The target is 8-oxo-dGTP diphosphatase from Desulfonatronovibrio.

Target sequence: MEWIKVAAGIVVKESLVLIVKRPPGKTLAGFWEFPGGKAEPGESVENALKRELQEEISIKPVDFWLWTSIKKSYDHINAHVHFFIVNSFEGQVHSREKQELIWIHPADINEKDFLPADREILKKVVHIL

Starting antibody Fv, numbered sequentially along each chain: VH: EVQLVESGGGLVQPGGSLRLSCAASGFNIEFYITHWVRQAPGKGLEWVAGINPLFDETYYADSVKGRFTISADTSKNTAYLQMNSLRAEDTAVYYCARHEIPSGPYFEYWGQGTLVTVSS VL: DIQMTQSPSSLSASVGDRVTITCRASQDVYNNLAWYQQKPGKAPKLLISWANKLQSGVPSRFSGSGSGTDFTLTISSLQPEDFATYYCQQYSEHPITFGQGTKVEIK

Structure prediction before any mutation:
């Protein structure tokens, strides 16, 4: 019925992207994903991206833009995921929510270890880096 | 080197059709978003349409939606703008433009433009 | 749609003058703003991206500032080759929109 706005960041550094591992206790724990999260009520997806990247991995995105968005329906939720490319950021990446973090070339990511809903995006990121 | 070459402009009557081509070289259009931007004589720039072949996504300005269709033939490395139901206000120089990914949708590369004149 | 409004629509200036052009967005576009220069019969040329990042090969007399809704292009010392029309462009959301242009003419 209603679409929940989600922001996800494809954070790029020197042809690598930053991916995070979903922590224990969450649904689909152990899968890798692009960092991000749900927008709060009244929050733009751009501000959600800024807030989530600060909260999860301690960076402030500086140059970023919306690359694509995908509407996906899951059991009990409808998500409209906005994928931003983040070209530059301030701060040093470190986990604030006990996630594993890695910088990796998209072609080196084992697709089966990546969040199933985001595998289509992952395949396409390979072509733009 | 990146190049964009537009063709297909000309004189057409109101209600007529034209197809513009944007031949690309120096890059593969499949992995970039290609745009059309037009400029009526003595007027400013107006974004018209964009295509992202990677996601099969097309975008249109409201002024052309339903009349214009943007497409790409990746085997020919060429984007197209099919313009139907043309009106006098569609008279403009039509530019093809591209931006870098992951940069942003600001246009570093432009073609030379092709003139479309819609007149009785 | 995000409306981009430039001021002034035109100006006359002499070589050596400091020129300031403003661009106002109808809603927050963050730093997603570019500036272009266009001369008659030519395609636009990108000057600045991300509100303040000078493109390679663009003279350092050009600078950009601002964020959110209010942006400025400054030419610190106008040169003969700078007489042209200048456009701002937002790329925060679709549709991409341009300002109406500012014509800089020789006095």
């Amino acid at each position: 019925m209603e679409w929940i706005k989600v922001a996800a960041g494809i954070v790029v550094k020197e042809s690598l992207v930053l991916i995070v591992k979903r922590p224990p206790g969450k649904t689909l724990a152990g899968f890798w994903e692009f960092p991000g999260g749900k927008a709060e009520p009244g929050e733009s997806v751009e501000n959600a991206l800024k807030r989530e990247l600060q909260e999860e991995i301690s960076i402030k995105p500086v140059d970023f833009w919306l690359w694509t968005s995908i509407k996906k329906s899951y059991d009990h939720i409808n998500a409209h995921v906005h994928f931003f490319i983040v070209n530059s950021f301030e701060g040093q990446v470190h986990s604030r929510e006990k996630q594993e973090l890695i910088w990796i070339h998209p072609a080196d990511i084992n697709e089966k270890d990546f969040l199933p809903a985001d595998r289509e995006i992952l395949k396409k990121v390979v072509h733009i880096l | 080197e990146v190049q964009l070459v537009e063709s297909g402009g000309g004189l057409v009557q109101p209600g007529g059709s034209l197809r513009l081509s944007c031949a690309a070289s120096g890059f593969n259009i499949e992995f970039y978003i290609t745009h059309w931007v037009r400029q009526a004589p003595g007027k400013g720039l107006e974004w018209v349409a964009g295509i992202n072949p990677l996601f099969d996504e097309t975008y249109y300005a409201d002024s052309v939606k339903g009349r214009f269709t943007i497409s790409a033939d990746t085997s020919k490395n060429t984007a197209y703008l099919q313009m139907n139901s043309l009106r006098a206000e569609d008279t403009a120089v039509y530019y093809c433009a591209r931006h870098e990914i992951p940069s942003g949708p600001y246009f570093e590369y432009w073609g030379q433009g092709t003139l479309v004149t819609v007149s009785s | 749609d995000i409306q981009m409004t430039q001021s002034p629509s035109s100006l006359s200036a002499s070589v050596g003058d400091r020129v300031t052009i403003t661009c106002r967005a109808s809603q927050d576009v963050y730093n997603n703003l570019a500036w272009y220069q266009q001369k008659p019969g030519k395609a636009p040329k990108l000057l600045i991206s991300w509100a303040n990042k000078l493109q390679s090969g663009v003279p350092s007399r050009f600078s950009g500032s601002g964020s959110g809704t209010d942006f400025t292009l400054t030419i610190s010392s106008l040169q003969p080759e700078d007489f042209a029309t200048y456009y701002c462009q937002q790329y925060s959301e679709h549709p991409i929109t341009f300002g109406q242009g500012t014509k800089v003419e020789i006095k």

All structures and binding effects here are computed estimates that no experiment has tested.

Problem 1. Heavy-chain G104, in CDR-H3, only grazes target W65. How does G104V compare with the reference, which is the best design so far and at present the starting one?

Solution. It ranks far worse, and no reliable bound structure emerges. A branched valine may crowd the loop or forbid a backbone shape that glycine allows. The reference stays.

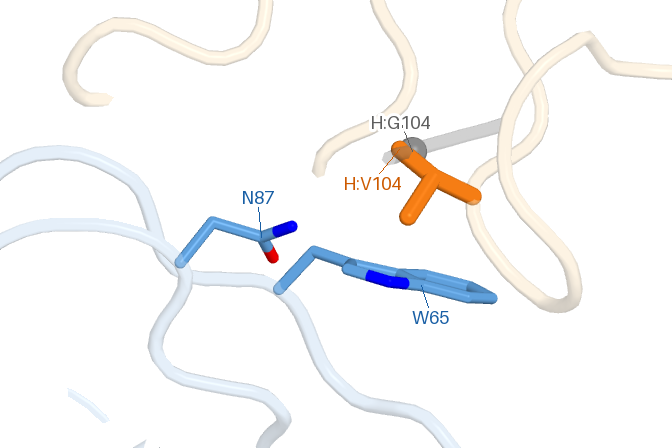
Heavy-chain G104V near target W65 and N87, with the old side chain gray, the new one orange and target residues blue. Here and below, any dashes link polar atoms that lie close in one sampled model; the text counts only contacts that most of the models share.

Problem 2. This trial combines heavy-chain G104P with light-chain Y30D+N32S+W50Y. Heavy-chain G104 grazes target W65. In the light chain, Y30 hydrogen-bonds to target S44 and rests on E46, N32 brushes target F64 and W65, and W50 lies across target D63, F64 and W65. What happens?

Solution. The variant is a far poorer predicted binder, with no dependable pose, and is dropped. Proline may constrain CDR-H3, and the smaller light-chain residues may cover less surface, but the four effects cannot be separated.

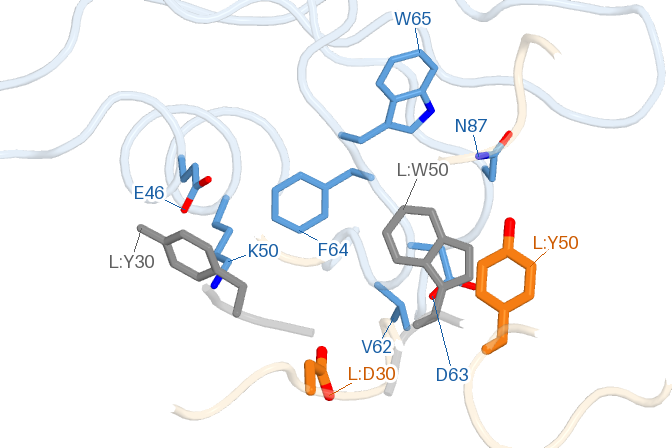
Light-chain W50Y+Y30D, with target E46, K50, D63, F64 and W65 among the residues drawn.

Problem 3. Heavy-chain F31, in CDR-H1, sits against H127 on a target helix. What does F31Y do?

Solution. The ranking is about unchanged. Tyrosine keeps the H127 contact, suggesting that the ring does the work and the hydroxyl adds little. F31 stays.

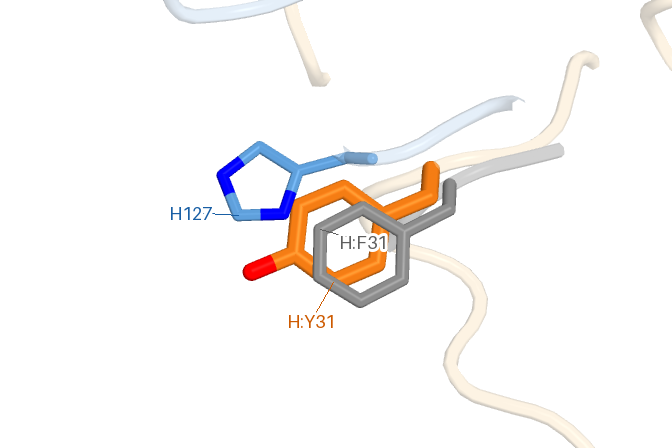
Heavy-chain F31Y beside target H127.

Problem 4. Heavy-chain E57 hydrogen-bonds to target T68, I101 packs against target W65 and I128, and the backbone of S103 bonds to target N87. Light-chain K53 forms a salt bridge with target D63. How does heavy-chain E57Y+I101Y+S103D with light-chain K53P fare?

Solution. It is expected to be a weaker binder and is not kept. In the heavy chain, Y101 retains both contacts and D103 bonds to target W65 and N87, but Y57 only brushes target T68 and S69. Heavy-chain L54 loses target W67, and P102 loses target I85 and N87. Light-chain P53 makes no lasting contact. The missing salt bridge and T68 bond are plausible costs, though neither is isolated.

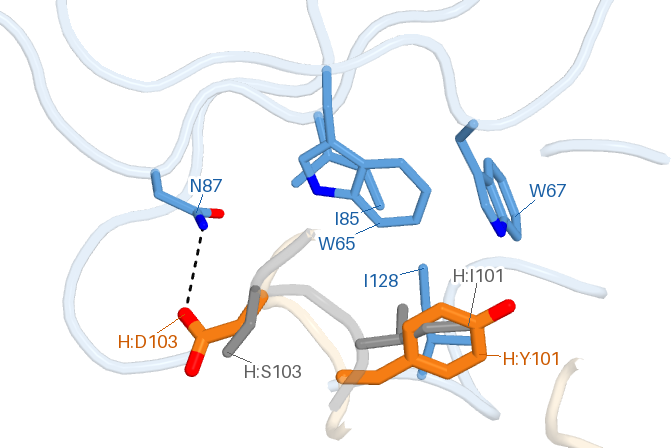
Heavy-chain I101Y+S103D with target W65, W67, I85, N87 and I128.

Problem 5. Heavy-chain N52, in CDR-H2, just reaches W67 on a target strand. What follows from N52Q?

Solution. It ranks better and becomes the reference. Glutamine hydrogen-bonds to both the backbone and side chain of target W67, although heavy-chain L54 stops packing there. The extra methylene probably brings the amide within bonding distance.

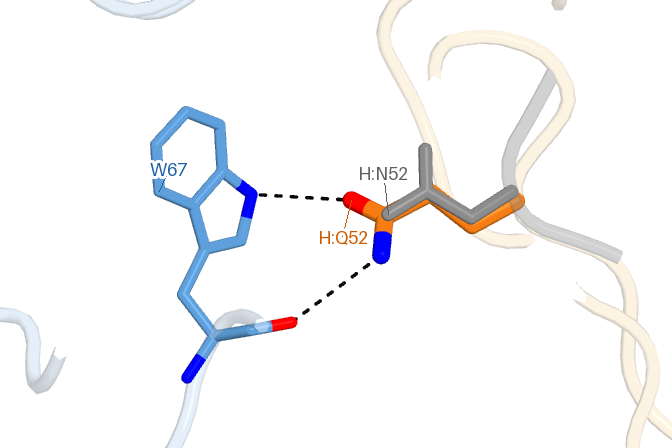
Heavy-chain N52Q beside target W67.

Problem 6. Heavy-chain F55, also in CDR-H2, touches target W67, T68, I121 and K124, where strand meets helix. How does F55M compare?

Solution. It is a better predicted binder and is carried forward with N52Q. Methionine keeps all those contacts except I121. Heavy-chain L54 gains target H127, while I101 gains packing on target W67 and a backbone bond to W65. Heavy-chain Q52 loses its bond to the target W67 backbone, and P102 loses its bond to target W65 and its packing on I85. A flexible hydrophobic side chain may let the loops settle more comfortably than a rigid ring does.

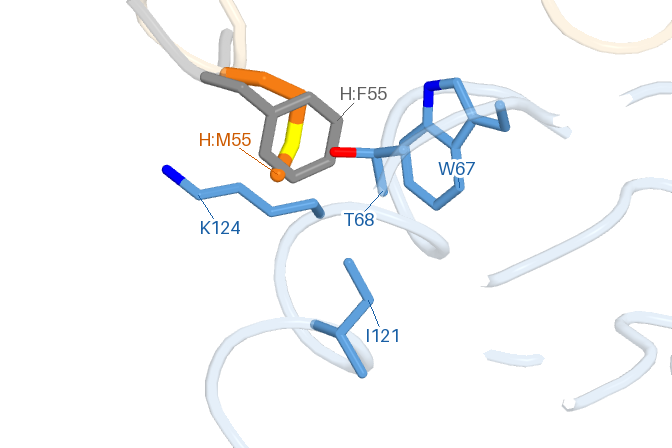
Heavy-chain F55M among target W67, T68, I121 and K124.

Problem 7. Heavy-chain I29, in CDR-H1, has no consistent contact with the target. What is the effect of I29V?

Solution. Predicted binding is much the same, so the reference stands. Valine also stays clear of the target. A bond from light-chain N32 to the target F64 backbone disappears, for no evident local reason.

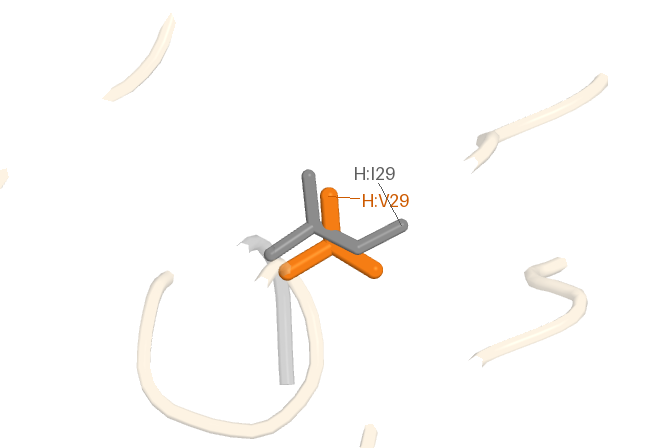
Heavy-chain I29V, with no target residue near enough to draw.

Problem 8. Light-chain N31, in CDR-L1, hydrogen-bonds to target D63 and the backbone of V62. How does N31S rank?

Solution. It ranks about level and is not adopted. The shorter serine only skims both residues, while light-chain Y30 gains packing on target F64. That gain may compensate, or the exposed bonds may be worth little in competition with water.

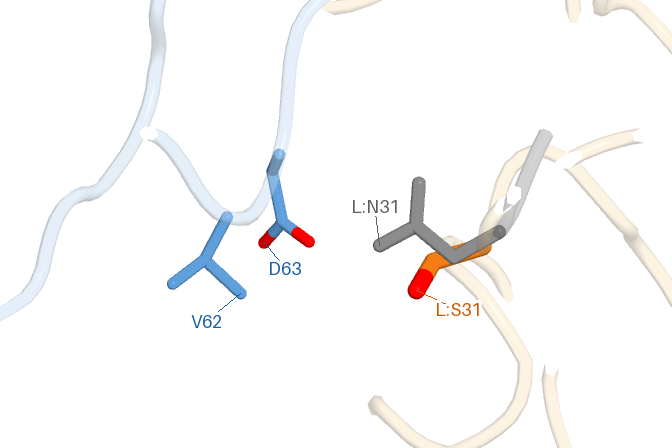
Light-chain N31S beside target V62 and D63.

Problem 9. Heavy-chain F31 rests on target H127, the S103 backbone now bonds to target W65, and P105 packs against that same tryptophan. Light-chain N31 bonds to target V62 and D63. What comes of heavy-chain F31W+S103H+P105Y with light-chain N31S?

Solution. The variant ranks far worse, lacks a trustworthy pose and is discarded. Since N31S alone was neutral, suspicion falls on the three bulkier heavy-chain residues, which may crowd the interface or reshape CDR-H3.

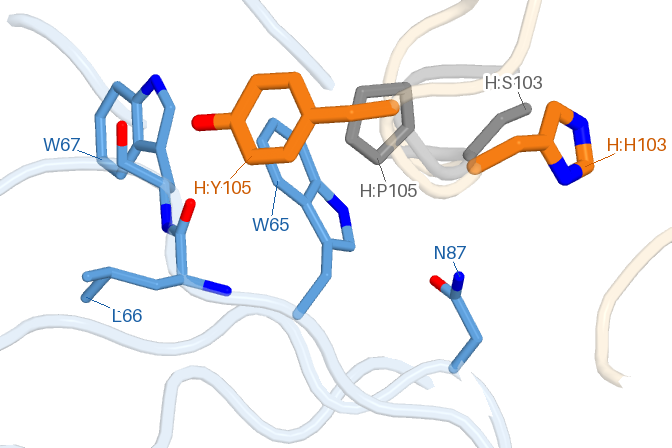
Heavy-chain S103H+P105Y laid onto the earlier design's pose, near target W65, L66, W67 and N87.

Problem 10. Light-chain Y30 leans on target E46. What does Y30E change?

Solution. Expected binding strength is about the same, and Y30 stays. Glutamate forms a salt bridge with target K50 in place of the E46 packing, and light-chain N32 loses its bond to the target F64 backbone. The gain and losses may roughly cancel.

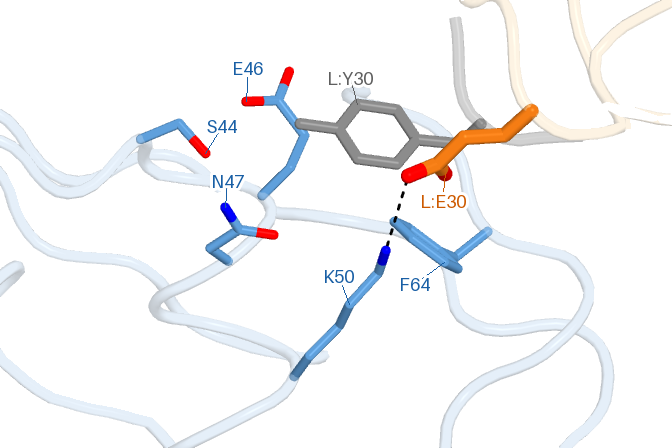
Light-chain Y30E with target S44, E46, N47, K50 and F64.

Problem 11. Heavy-chain G104 still only grazes target W65. How does G104M fare?

Solution. It is a poorer predicted binder, so glycine stays. Methionine packs against target W65, heavy-chain S103 gains a bond to that residue, and Q52 regains the target W67 backbone. However, heavy-chain I101 loses its backbone bond to target W65 and its packing on W67 and I128. As with valine, adding a side chain here seems to disturb the loop.

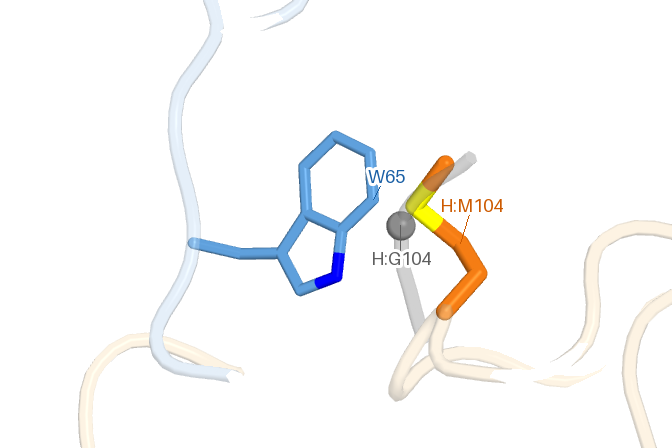
Heavy-chain G104M beside target W65.

Problem 12. Heavy-chain I33, in CDR-H1, now makes only slight contact with target W65. What does I33V do?

Solution. The ranking hardly moves, and the reference is retained. The shorter valine loses the contact, which was probably too marginal to matter.

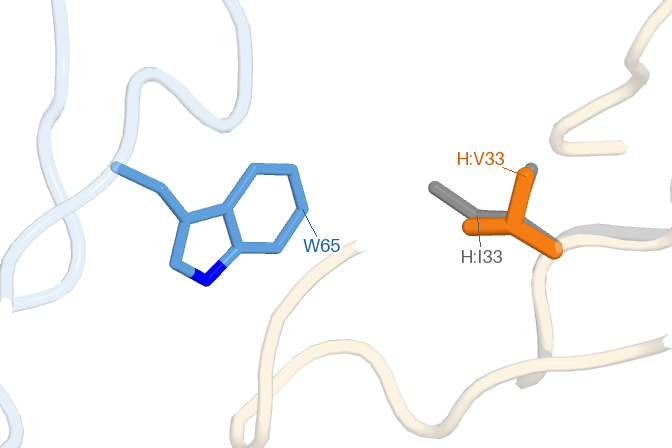
Heavy-chain I33V near target W65.

Problem 13. In CDR-L3, light-chain S92 brushes target E46, while Y91, H94 and I96 make no stable target contact. How does light-chain Y91G+S92H+H94Y+I96L compare?

Solution. It is expected to be a stronger binder and becomes the reference. Light-chain H92 packs against target E46 and G91 grazes target W65, while Y94 and L96 stay out of contact. Light-chain Y30 also gains target F64, and W50 gains target N87. Histidine's longer reach may help, as may room freed at position 91, but the credit belongs to the set.

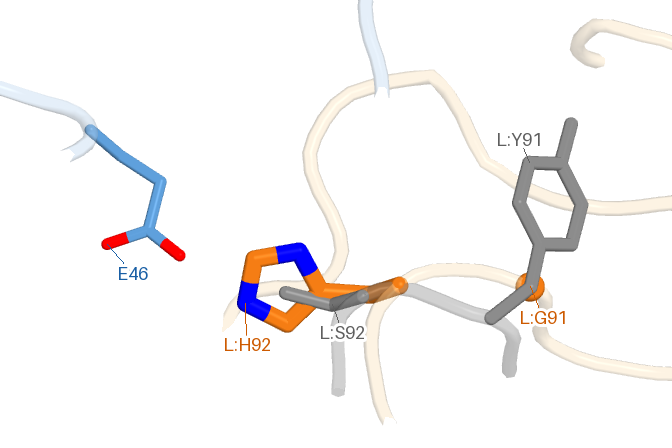
Light-chain S92H+Y91G with target E46.

Problem 14. Heavy-chain E57 bonds to target T68, and G104 grazes target W65. Heavy-chain P102 bonds through its backbone to target N87 and packs against I128 and L129. Light-chain Y30 covers target E46 and F64. What results from heavy-chain E57I+P102G+G104N with light-chain Y30D?

Solution. It ranks far worse, with no credible pose, and is set aside. Moving glycine from position 104 to 102 may reshape CDR-H3, and isoleucine cannot make the side-chain bond to target T68. No single cause is established.

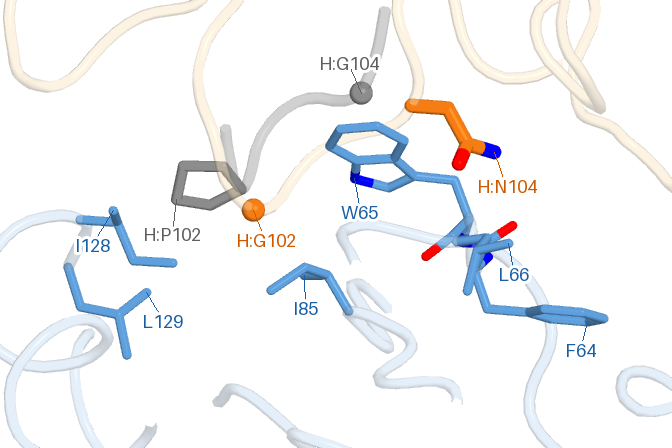
Heavy-chain P102G+G104N laid onto the earlier design's pose, near target F64, W65, L66, I85, I128 and L129.

The best design carries heavy-chain N52Q+F55M and light-chain Y91G+S92H+H94Y+I96L. It ranks far better than the start, and its interface is modeled with confidence.

Final sequence: VH: EVQLVESGGGLVQPGGSLRLSCAASGFNIEFYITHWVRQAPGKGLEWVAGIQPLMDETYYADSVKGRFTISADTSKNTAYLQMNSLRAEDTAVYYCARHEIPSGPYFEYWGQGTLVTVSS VL: DIQMTQSPSSLSASVGDRVTITCRASQDVYNNLAWYQQKPGKAPKLLISWANKLQSGVPSRFSGSGSGTDFTLTISSLQPEDFATYYCQQGHEYPLTFGQGTKVEIK

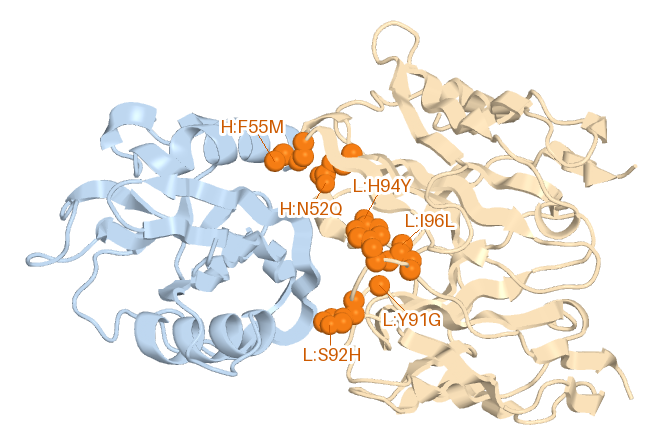
The final complex, with the target pale blue, the binder pale orange and side chains that differ from the start as orange spheres.

The predictions favor a binder centered on the target strand around W65 and W67. Heavy-chain H99, I101 and P105 and light-chain W50 surround target W65 with rings and hydrophobic groups, while heavy-chain I101 and P102 cover target I128 and make backbone bonds to W65 and N87, respectively. Near target W67, the preferred heavy-chain residues are a longer amide at 52 and a flexible methionine at 55. Heavy-chain L54 and an aromatic ring at 31 cover the target helix around K124 and H127.

At the edges, the best design keeps heavy-chain E57 bonded to target T68 and light-chain K53 paired with target D63, though neither was tested alone. Light-chain H92 meets target E46, and its CDR-L3 mutations are supported only together. Heavy-chain 29 and 33 and light-chain 30 and 31 tolerate the single substitutions tried, without gain.

The predictions argue most clearly against replacing heavy-chain G104, since every variant that does so ranks worse. Combinations that add bulk elsewhere in CDR-H3 also fare poorly, and a new contact can come at the cost of the loop's existing fit.